Q: Which surface of this target does the antibody Fv cover? The target is a LysR family transcriptional regulator from Actinomycetes, possibly only one domain of it. Residues are numbered sequentially along each chain.
Target: MDLNLLKGLDALLEHRSVQDAAAQLGLTQPAVSRILARLRTATGDAILVRAGREMVPTGRALELRDEVRDLVARAESVLAPRRRPRSCDVVARVHRPLPRRVPVGGRADPRTDGG
Starting Fv, VH and VL: VH: QVQLQQSGSEMARPGASVKLPCKASGDTDDYYGTHWVKQRHGHGPEWIGNIFFYKGMTNYAEKFKNKVTLTVDRSSRTVYMHLSRLTSEDSAVYYCTRDDEDDDTFYWGQGTSLTVSS VL: DILMTQTPLSLPVSLGDQASISCRSSQNLLRSSGNNNLEWYLQRPGQSPKLLIYKASDRASGVPDRFSGSGSGTDFTLKISRVEAEDLGIYYCFQARNLQFTFGGGTKLEIK

Structure prediction before any mutation:
Amino acid sequence: MDLNLLKGLDALLEHRSVQDAAAQLGLTQPAVSRILARLRTATGDAILVRAGREMVPTGRALELRDEVRDLVARAESVLAPRRRPRSCDVVARVHRPLPRRVPVGGRADPRTDGG
Amino acid sequence: QVQLQQSGSEMARPGASVKLPCKASGDTDDYYGTHWVKQRHGHGPEWIGNIFFYKGMTNYAEKFKNKVTLTVDRSSRTVYMHLSRLTSEDSAVYYCTRDDEDDDTFYWGQGTSLTVSS
Amino acid sequence: DILMTQTPLSLPVSLGDQASISCRSSQNLLRSSGNNNLEWYLQRPGQSPKLLIYKASDRASGVPDRFSGSGSGTDFTLKISRVEAEDLGIYYCFQARNLQFTFGGGTKLEIK
């Protein structure tokens, strides 16, 4: 599942509307409809069904909602202008030797040193 | 456009069961619900429940949960409403209805008149 | 369950009169989108219900502009500015929020 599918899922669950999700994503309605079709295939679930003049999320879709929202927000954070790392800063290194900390494949953390 | 075809009249005896069809023609979308509505003579309509061709997924009003079972036949695009343990209170017109993509359109069958009598 | 209460139950009119029908919901029907999940139907004898108004105030296709809907939240009104013979029948309000589909008890619009 690619990141565009997750963004699509998040917008579809937020708006419960192909049209409104398309507007938010800057996509055409047919493009969002294709995303919904791919989501249905990937999850084995309908995600949204139409009942009583509105699109209604399935129980499975509701279970995913908060996690999908968090994943999209975290992914967007990675691509945004740089933010300070979330370290609890500042205090924990004084009282212990440092491991080290150091990662595989090179320096997964170094920019500030190492971590 | 979608058309919903129902049988015109059905007769049954108390205690029996009946199976009311609602055939959808012109409809290829499995994710739109088909709803059933009961209307007794002199009374307002009551929503019974709905079903999707997608996996036969159903929702029922609590009042009808033990009276009604909805099923689909995907090959004929037909929804069936099964009514069990019939009494005279089950005598009514039963409509099937279907949402459309447009909010200002709603498809209705012509209704099936069910008469339960000895 | 959401209850829908209509008043009056019977509304006798002369042709050309204005008519007003009220519907009250036991729960808020306003969605976060700003739209109300409230519809009005007309049922003539021997016919299936016909949609008149959706989203509380939007006329369905082909519905004359003498029909207007208003209200939000829990209190809604259907008005007919000049009643014509074809407008006679029973009016129902309807809501479908959260798969809890409820019709009002009906208002019969009839000639005095």

A: It covers a strand-turn-strand edge: V49, R50 and A51, then G52 and R53 in the turn, then E54, with D45 and A46 alongside. Two arginines sit close to acidic D45 and E54, so charge matters as well as shape. The heavy chain supplies most contacts: H:Y31 packs on R40, A46 and V49, and H:Y54 on D45 and A46. On the light chain, L:E39 pairs with R53 and L:R31 with E54. Structures and binding effects here are all model predictions, not experimental findings.

Q: Take the starting design as the reference, to be replaced whenever a mutant is predicted to beat it. H:D100 makes a backbone H-bond to target R50, and L:S32 has no steady target contact. Briefly: D to P at position H:100 with S to Y at position L:32, and predicted binding?

A: Improves it, by prediction, so both mutations enter the reference. Neither new residue explains this directly: H:P100 only grazes R50, G52 and R53, and L:Y32 has no steady contact. Instead the whole pose shifts. H:D104 gains a backbone H-bond to R53 and L:R97 a salt bridge with E54, while H:D103 loses its salt bridge with R50. The new pose probably matters more than either side chain's own contacts, and the two mutations share the credit.

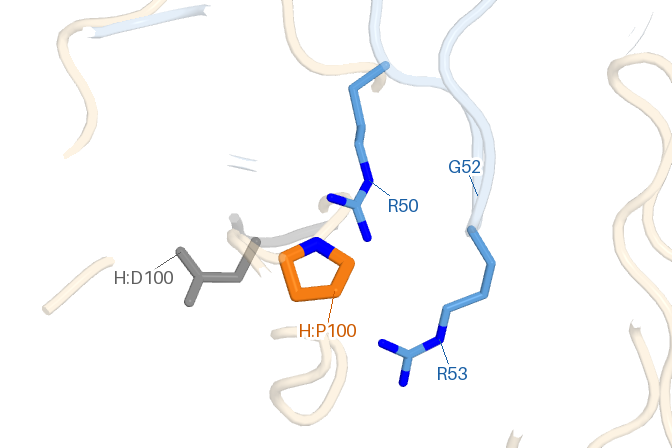
H: D to P at position 100, old side chain gray and new one orange, near target residues R50, G52 and R53 in blue, with the old binder laid onto the new pose. Dashes in these pictures mark polar contacts in a single prediction; only those that persist from model to model count as bonds in the text.

Q: L:N35 has no steady target contact in the reference. Rate N to H at position L:35 for predicted binding: helps, hurts, or neutral?

A: Neutral, as modelled, so the reference stays as it is. L:H35 lightly touches target Q19 and does little else. A contact that slight is probably too small to register.

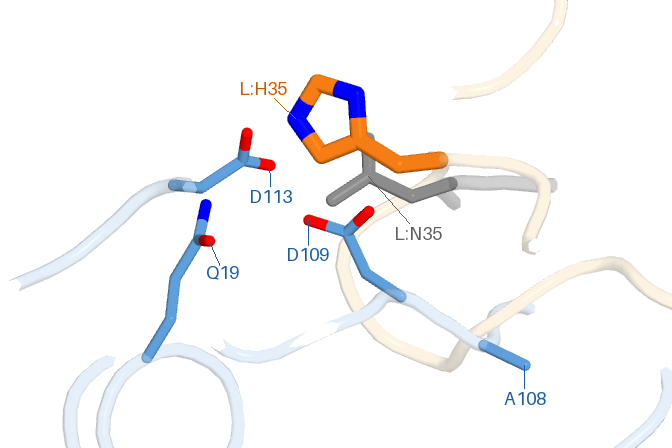
L: N to H at position 35, with target residues Q19, A108, D109 and D113, the old binder laid onto the new pose.

Q: Since the pose shifted, H:D103 only brushes target R53. How is the predicted thermodynamic favourability of binding affected by D to E at position H:103?

A: It goes down in the prediction, and the reference keeps D103. The glutamate still brushes R53, but L:F101 no longer packs on G52. Charge is unchanged, so the likely problem is the longer side chain disturbing its surroundings.

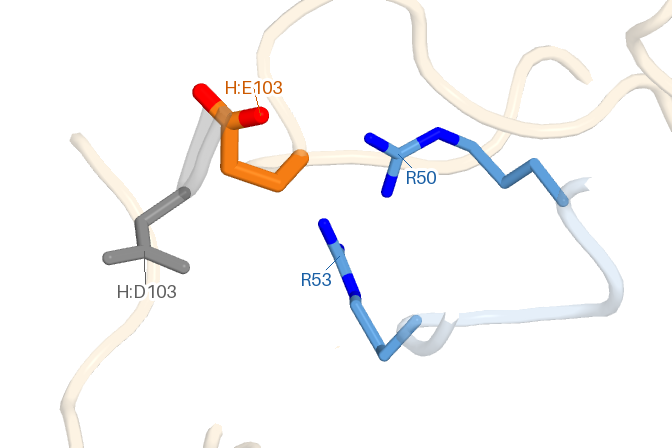
H: D to E at position 103, with target residues R50 and R53.

Q: H:Y54 uses its side chain to H-bond with target D45 and with the backbone of A46, and it packs on both. H:E101 has no steady contact. Would it be possible to tell me how predicted binding shifts, if at all, with Y to L at position H:54 plus E to W at position H:101?

A: It is predicted to shift sharply downward, and the reference is unchanged. The model no longer settles on a reliable pose, so there are no new contacts to read. Leucine cannot form the tyrosine's H-bonds, which is a plausible cause, but the tryptophan arrives at the same time and may share the blame.

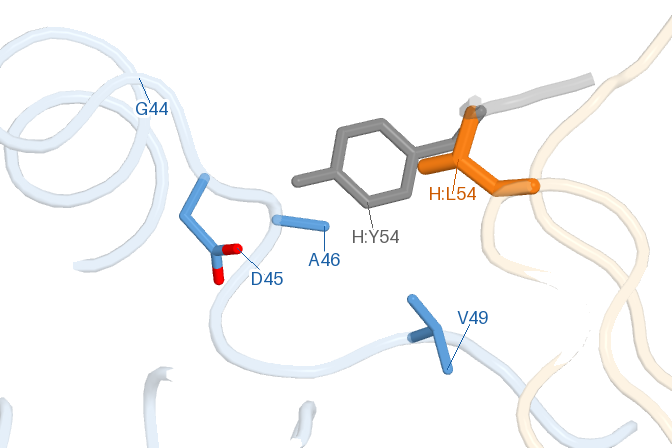
H: Y to L at position 54, with target residues G44, D45, A46 and V49.

Q: H:F52 packs on target V49 and R50. Briefly: F to H at position H:52, and predicted binding?

A: Improves it, according to the model, and H52 joins the reference. The histidine still packs on V49 and adds a side-chain H-bond to the backbone of R50. Nearby, H:M57 now packs on T58, and L:S33 H-bonds to and packs on Q19. The likely reason is that histidine offers a ring for packing and polarity for the exposed strand backbone. This mutation was made alone, so the predicted gain belongs to it.

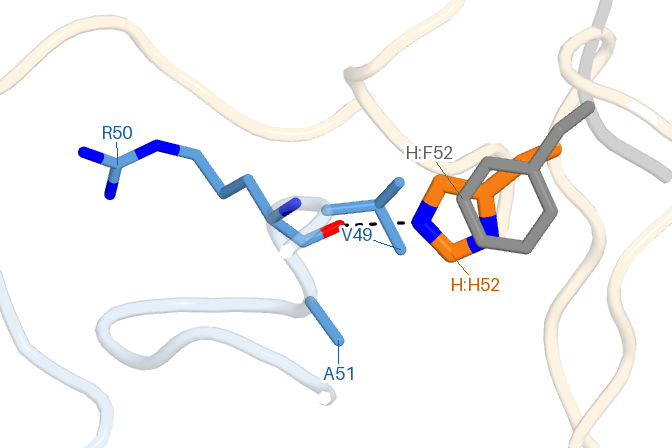
H: F to H at position 52, with target residues V49, R50 and A51.

Q: H:P100 grazes target R50 and R53, H:F106 packs on G52, and L:N28 touches nothing steadily. Rate the triple mutant with P to D at H:100, F to N at H:106 and N to W at L:28 for predicted binding: helps, hurts, or neutral?

A: Hurts, by prediction, and none of the three is kept. None of the new residues holds a steady contact. H:D99 also stops packing on R50 and A51, and H:D104 loses its backbone H-bond to R53, though H:H52 now packs on R50. Swapping an aromatic ring for a small polar group at position 106 probably costs packing, but the triple change cannot show how much.

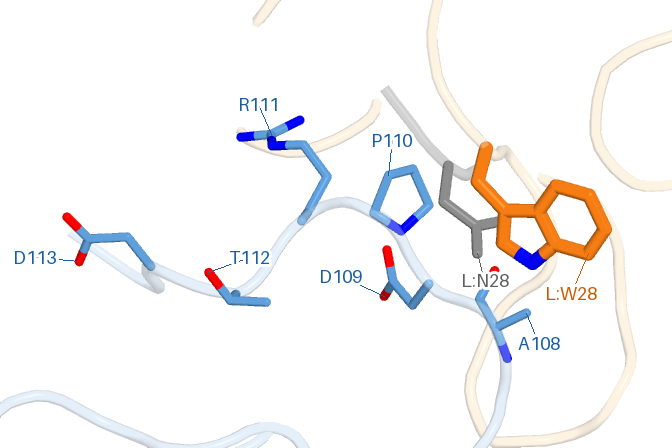
L: N to W at position 28, with target residues A108, D109, P110, R111, T112 and D113.

Q: L:R31 forms salt bridges with target D20 and E54, packs on D20 and H-bonds through its side chain to the backbone of H15. L:Y32 now packs on the helical residues H15, D20, A23 and Q24. How is the predicted favourability of binding affected by R to Y at L:31 together with T in place of Y at L:32?

A: It goes down by a wide margin in the prediction, so the reference keeps R31 and Y32. No dependable pose remains. The pair removes a positive charge facing two acids and an aromatic ring lying on a helix. Either loss could plausibly be costly, and this mutant does not separate them.

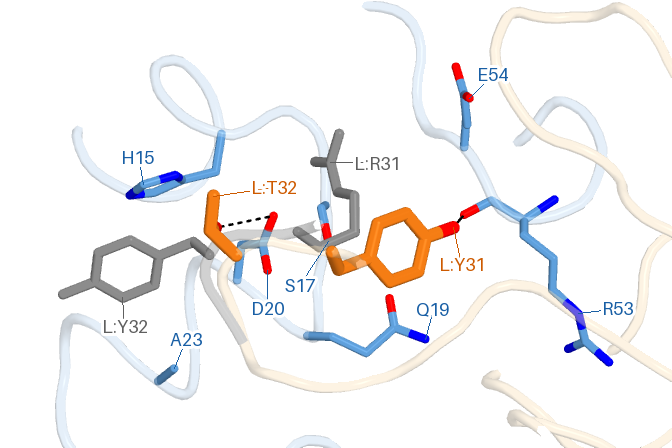
L: R to Y at position 31 and Y to T at position 32, with target residues H15, S17, Q19, D20, A23, R53 and E54.

Q: H:D99 packs on target R50 and A51 and H-bonds through its side chain to the backbone of G52. L:R97 packs on E54 and forms a salt bridge with it, and L:F101 packs on A51 and G52. Would it be possible to say how predicted binding shifts, if at all, with D to Q at H:99, R to N at L:97 and F to T at L:101?

A: It is expected to shift far downward, and the reference stands. The modelled pose is no longer trustworthy. Two charged groups and an aromatic ring disappear together from the middle of the interface, which probably strips away too much at once. No single change can be held responsible.

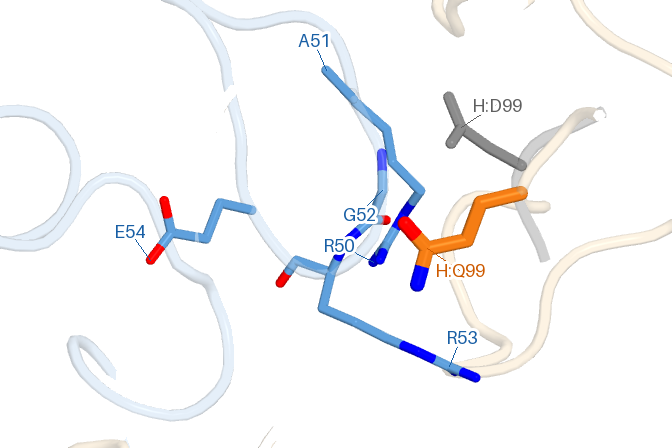
H: D to Q at position 99, with target residues R50, A51, G52, R53 and E54, the mutant laid onto the earlier design's pose.

Q: H:Y31 packs on target R40, A46 and V49 and shares a backbone-to-backbone H-bond with R50. H:T105 and L:N28 have no steady contacts. Briefly: Y to W at H:31, T to V at H:105 and N to D at L:28, and predicted binding?

A: Impairs it severely, in the model's estimate, and all three are dropped. The pose cannot be relied on. Only Y31 was in steady contact, so a bulkier tryptophan fitting poorly there is a reasonable suspicion, though the other two mutations are not cleared.

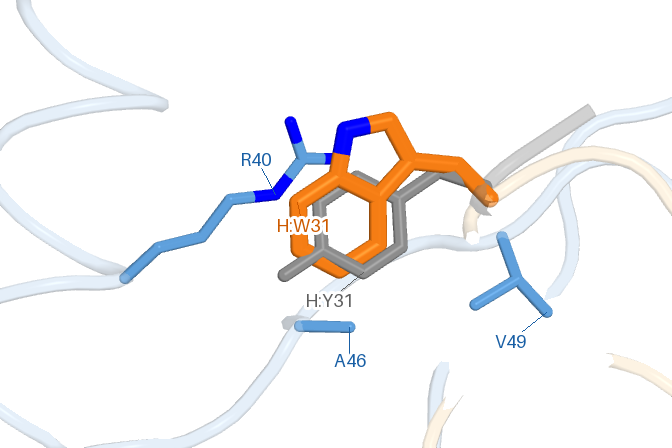
H: Y to W at position 31, with target residues R40, A46 and V49.

Q: L:Y32 packs on target H15, D20, A23 and Q24. L:S33 packs on Q19 and D20, H-bonds to both, and adds a backbone H-bond to D20. L:F101 packs on A51 and G52. Rate Y to F at L:32, S to Y at L:33 and F to R at L:101 for predicted binding: helps, hurts, or neutral?

A: Hurts, and by a large predicted margin, so the reference does not move. Again no pose can be trusted. Position 32 keeps its aromatic ring, so suspicion falls more on the added bulk at 33 and the lost ring at 101. That remains a guess, because all three changed together.

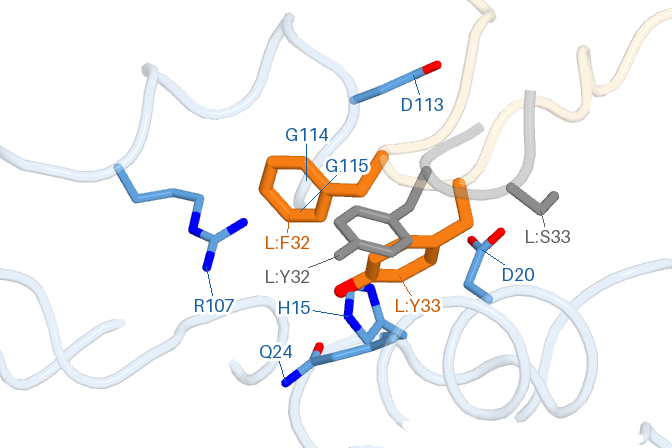
L: Y to F at position 32 and S to Y at position 33, with target residues H15, D20, Q24, R107, D113, G114 and G115, the mutant laid onto the earlier design's pose.

Q: H:T34 has no steady target contact, while L:R97 packs on target E54 and forms a salt bridge with it. How is the predicted favourability of binding affected by T to Y at H:34 with R to H at L:97?

A: It goes up in the prediction, and both mutations enter the reference. L:H97 still packs on E54 and H-bonds to it, while H:Y34 makes no steady contact. H:P100 now packs on G52 and R53, although H:G33 loses its backbone H-bond with R50. Histidine probably suits E54 because it keeps a polar link to the acid, but the two mutations share the credit.

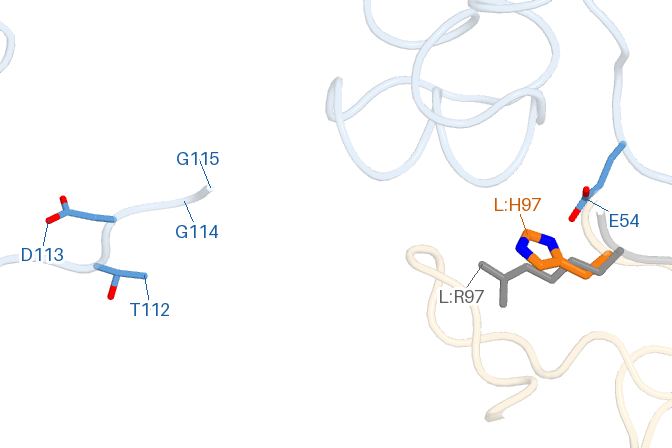
L: R to H at position 97, with target residues E54, T112, D113, G114 and G115.

Q: L:Y32 still packs on target H15, D20, A23 and Q24. Would it be possible to tell me how predicted binding shifts, if at all, with Y to S at position L:32 alone?

A: It is predicted to shift downward, and Y32 stays. Serine merely skims H15, D20 and A23, and new packing of H:D99 on G52 does not make up for that. The likely reason is size: serine is too small to cover this helix face. Here the loss can be assigned to position 32.

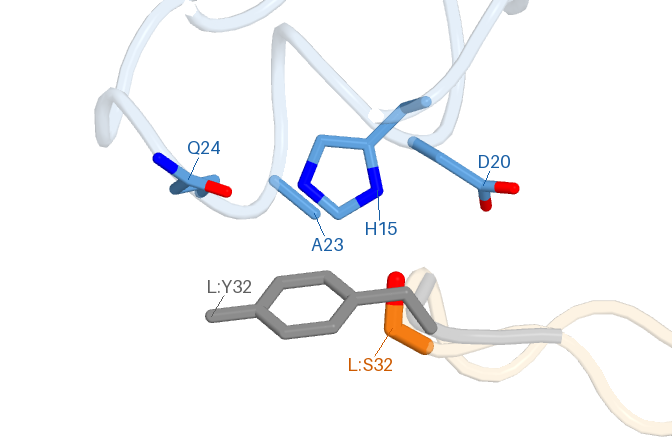
L: Y to S at position 32, with target residues H15, D20, A23 and Q24.

Q: H:F106 packs on target G52, L:Y32 on the helix, and L:L99 on V56. Briefly: F to M at H:106, Y to D at L:32 and L to G at L:99, and predicted binding?

A: Impairs it strongly, by prediction, and the reference is kept. M106 and D32 hold no steady contacts, and G99 just skims A51 and V56. The salt bridge between H:K55 and D45 goes, as does the H-bond from L:N35 to Q19, while H:G33 regains its backbone H-bond with R50. An aspartate facing the target's acidic D20 is probably unfavourable, but the three effects are mixed.

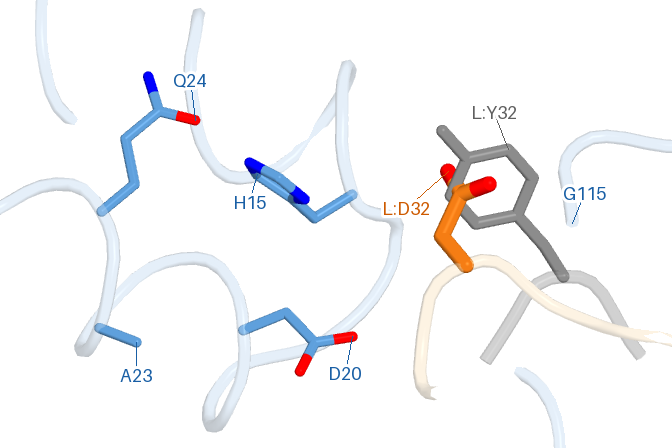
L: Y to D at position 32, with target residues H15, D20, A23, Q24 and G115.

Q: L:F101 packs on target A51 and G52. Rate F to M at position L:101 for predicted binding: helps, hurts, or neutral?

A: Hurts, as modelled, and F101 remains. Methionine has no steady contact, and L:H97 stops packing on E54. H:D99 gains packing on G52 and H:D102 a backbone H-bond to R53, without rescuing the prediction. The strand and turn here probably favor an aromatic ring over a flexible chain.

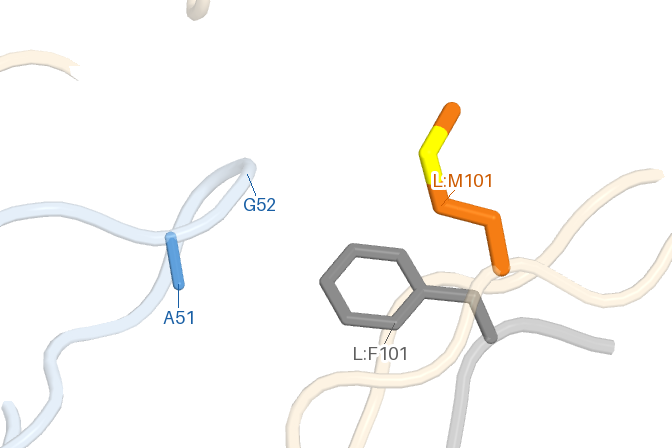
L: F to M at position 101, with target residues A51 and G52.

Q: H:N50 grazes target A51, and L:D58 has no steady contact. How is the predicted favourability of binding affected by N to M at H:50 plus D to N at L:58?

A: It is unaffected, as far as the prediction shows, so neither is adopted. M50 does pack on A51, and L:R31 packs on D20 and H-bonds to the backbone of H15. Against that, H:H35 loses its packing on A51 and H:K55 its salt bridge with D45. Gains and losses seem to offset each other.

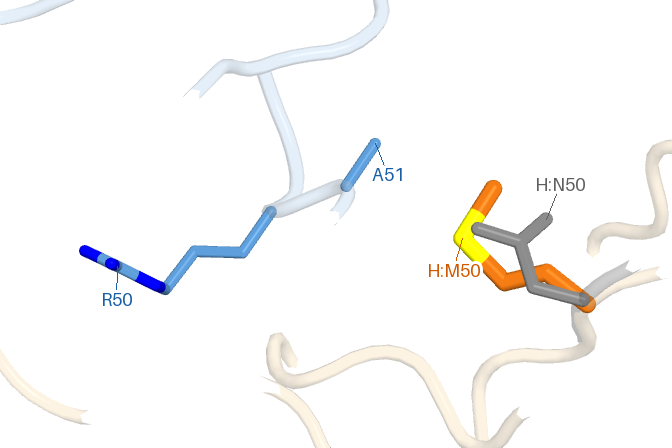
H: N to M at position 50, with target residues R50 and A51.

Q: H:N50 still grazes target A51, L:N35 now H-bonds to Q19, and L:L99 packs on V56. Would it be possible to say how predicted binding shifts, if at all, with N to M at H:50, N to H at L:35 and L to G at L:99?

A: It is predicted to shift upward, and all three join the reference. M50 packs on A51, and L:H35 packs on Q19 while keeping an H-bond to it. G99 only skims A51 and V56, and H:H35 no longer packs on A51. The added packing at positions 50 and 35 is a likely source of the gain, but the credit belongs to the trio.

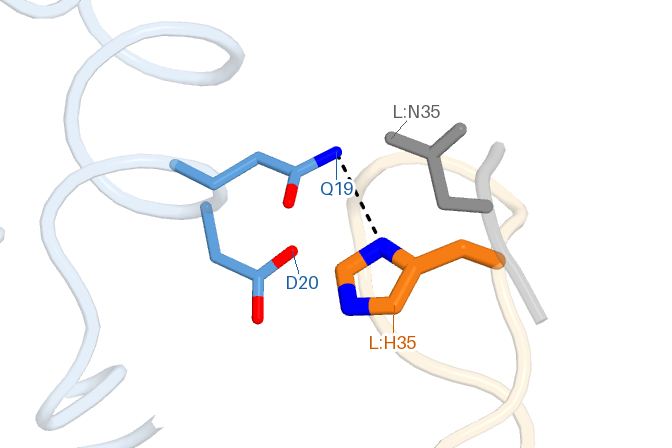
L: N to H at position 35, with target residues Q19 and D20.

Q: H:P100 now makes a backbone H-bond to target R50 and packs on G52 and R53, and L:Y32 packs on H15, D20, A23 and Q24. Briefly: P to F at H:100 with Y to R at L:32, and predicted binding?

A: Impairs it, by prediction, and the reference keeps P100 and Y32. F100 retains the packing but not the backbone H-bond, and R32 still packs on H15, D20 and Q24. Elsewhere, L:K55 loses its H-bond to Q19 and L:H97 both its contacts with E54. Those losses probably matter, but they cannot be traced to one mutation.

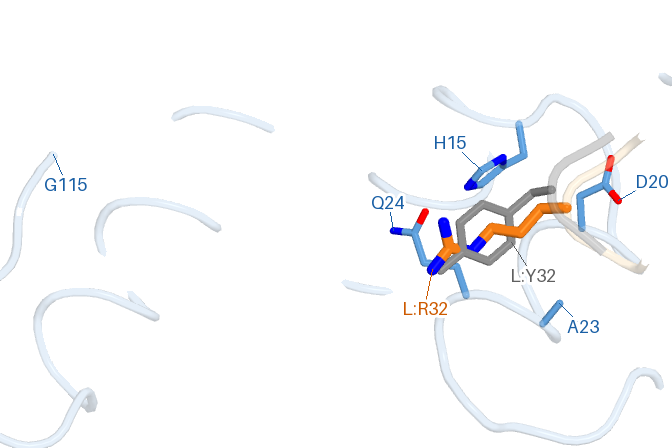
L: Y to R at position 32, with target residues H15, D20, A23, Q24 and G115.

Q: Which design is the overall best, and how does it compare with the start?

A: It is the reference carrying T34Y, N50M, F52H and D100P on the heavy chain, and S32Y, N35H, R97H and L99G on the light chain. It is predicted to bind far better than the starting design, with a confidently modelled interface. Whether it really binds is unknown.
Best design, VH and VL: VH: QVQLQQSGSEMARPGASVKLPCKASGDTDDYYGYHWVKQRHGHGPEWIGMIHFYKGMTNYAEKFKNKVTLTVDRSSRTVYMHLSRLTSEDSAVYYCTRDPEDDDTFYWGQGTSLTVSS VL: DILMTQTPLSLPVSLGDQASISCRSSQNLLRYSGHNNLEWYLQRPGQSPKLLIYKASDRASGVPDRFSGSGSGTDFTLKISRVEAEDLGIYYCFQAHNGQFTFGGGTKLEIK

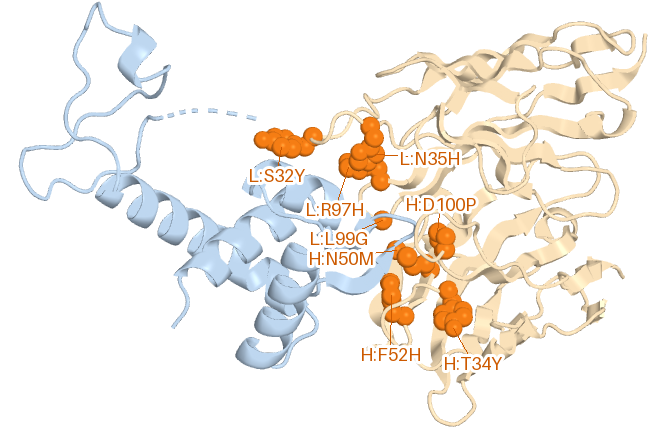
The whole final complex, target pale blue and binder pale orange, with the side chains that differ from the start shown as orange spheres.

Q: What does this target want from a binder?

A: The predictions favor a ring that can also H-bond against the V49 and R50 strand: histidine at H:52 is the clearest single gain. Beside it, H:Y31 and H:Y54 hold R40, D45, A46 and V49, and the mutants that replace them fare far worse, though always with other changes. H:D99 reaches R50, A51 and G52, and its one replacement also came in a poor combination. At H:103 the shorter acid is favored over the longer one.

On the light chain, the predictions favor an aromatic at L:101 against A51 and G52, and tyrosine at L:32 on the helix around H15, D20, A23 and Q24. Single mutations support both. Small serine at L:33 suits Q19 and D20, and histidine at L:97 answers E54. Histidine at L:35 is neutral alone in an early reference but part of a later gain, so its value seems to depend on context. The same doubt covers methionine at H:50 and glycine at L:99. Proline at H:100 appears in every reference after the start, and neither aspartate nor phenylalanine improves on it, though both were tried alongside other changes.

What the predictions advise against is shrinking the aromatic contacts, placing an acid near D20, and replacing several contact residues at once.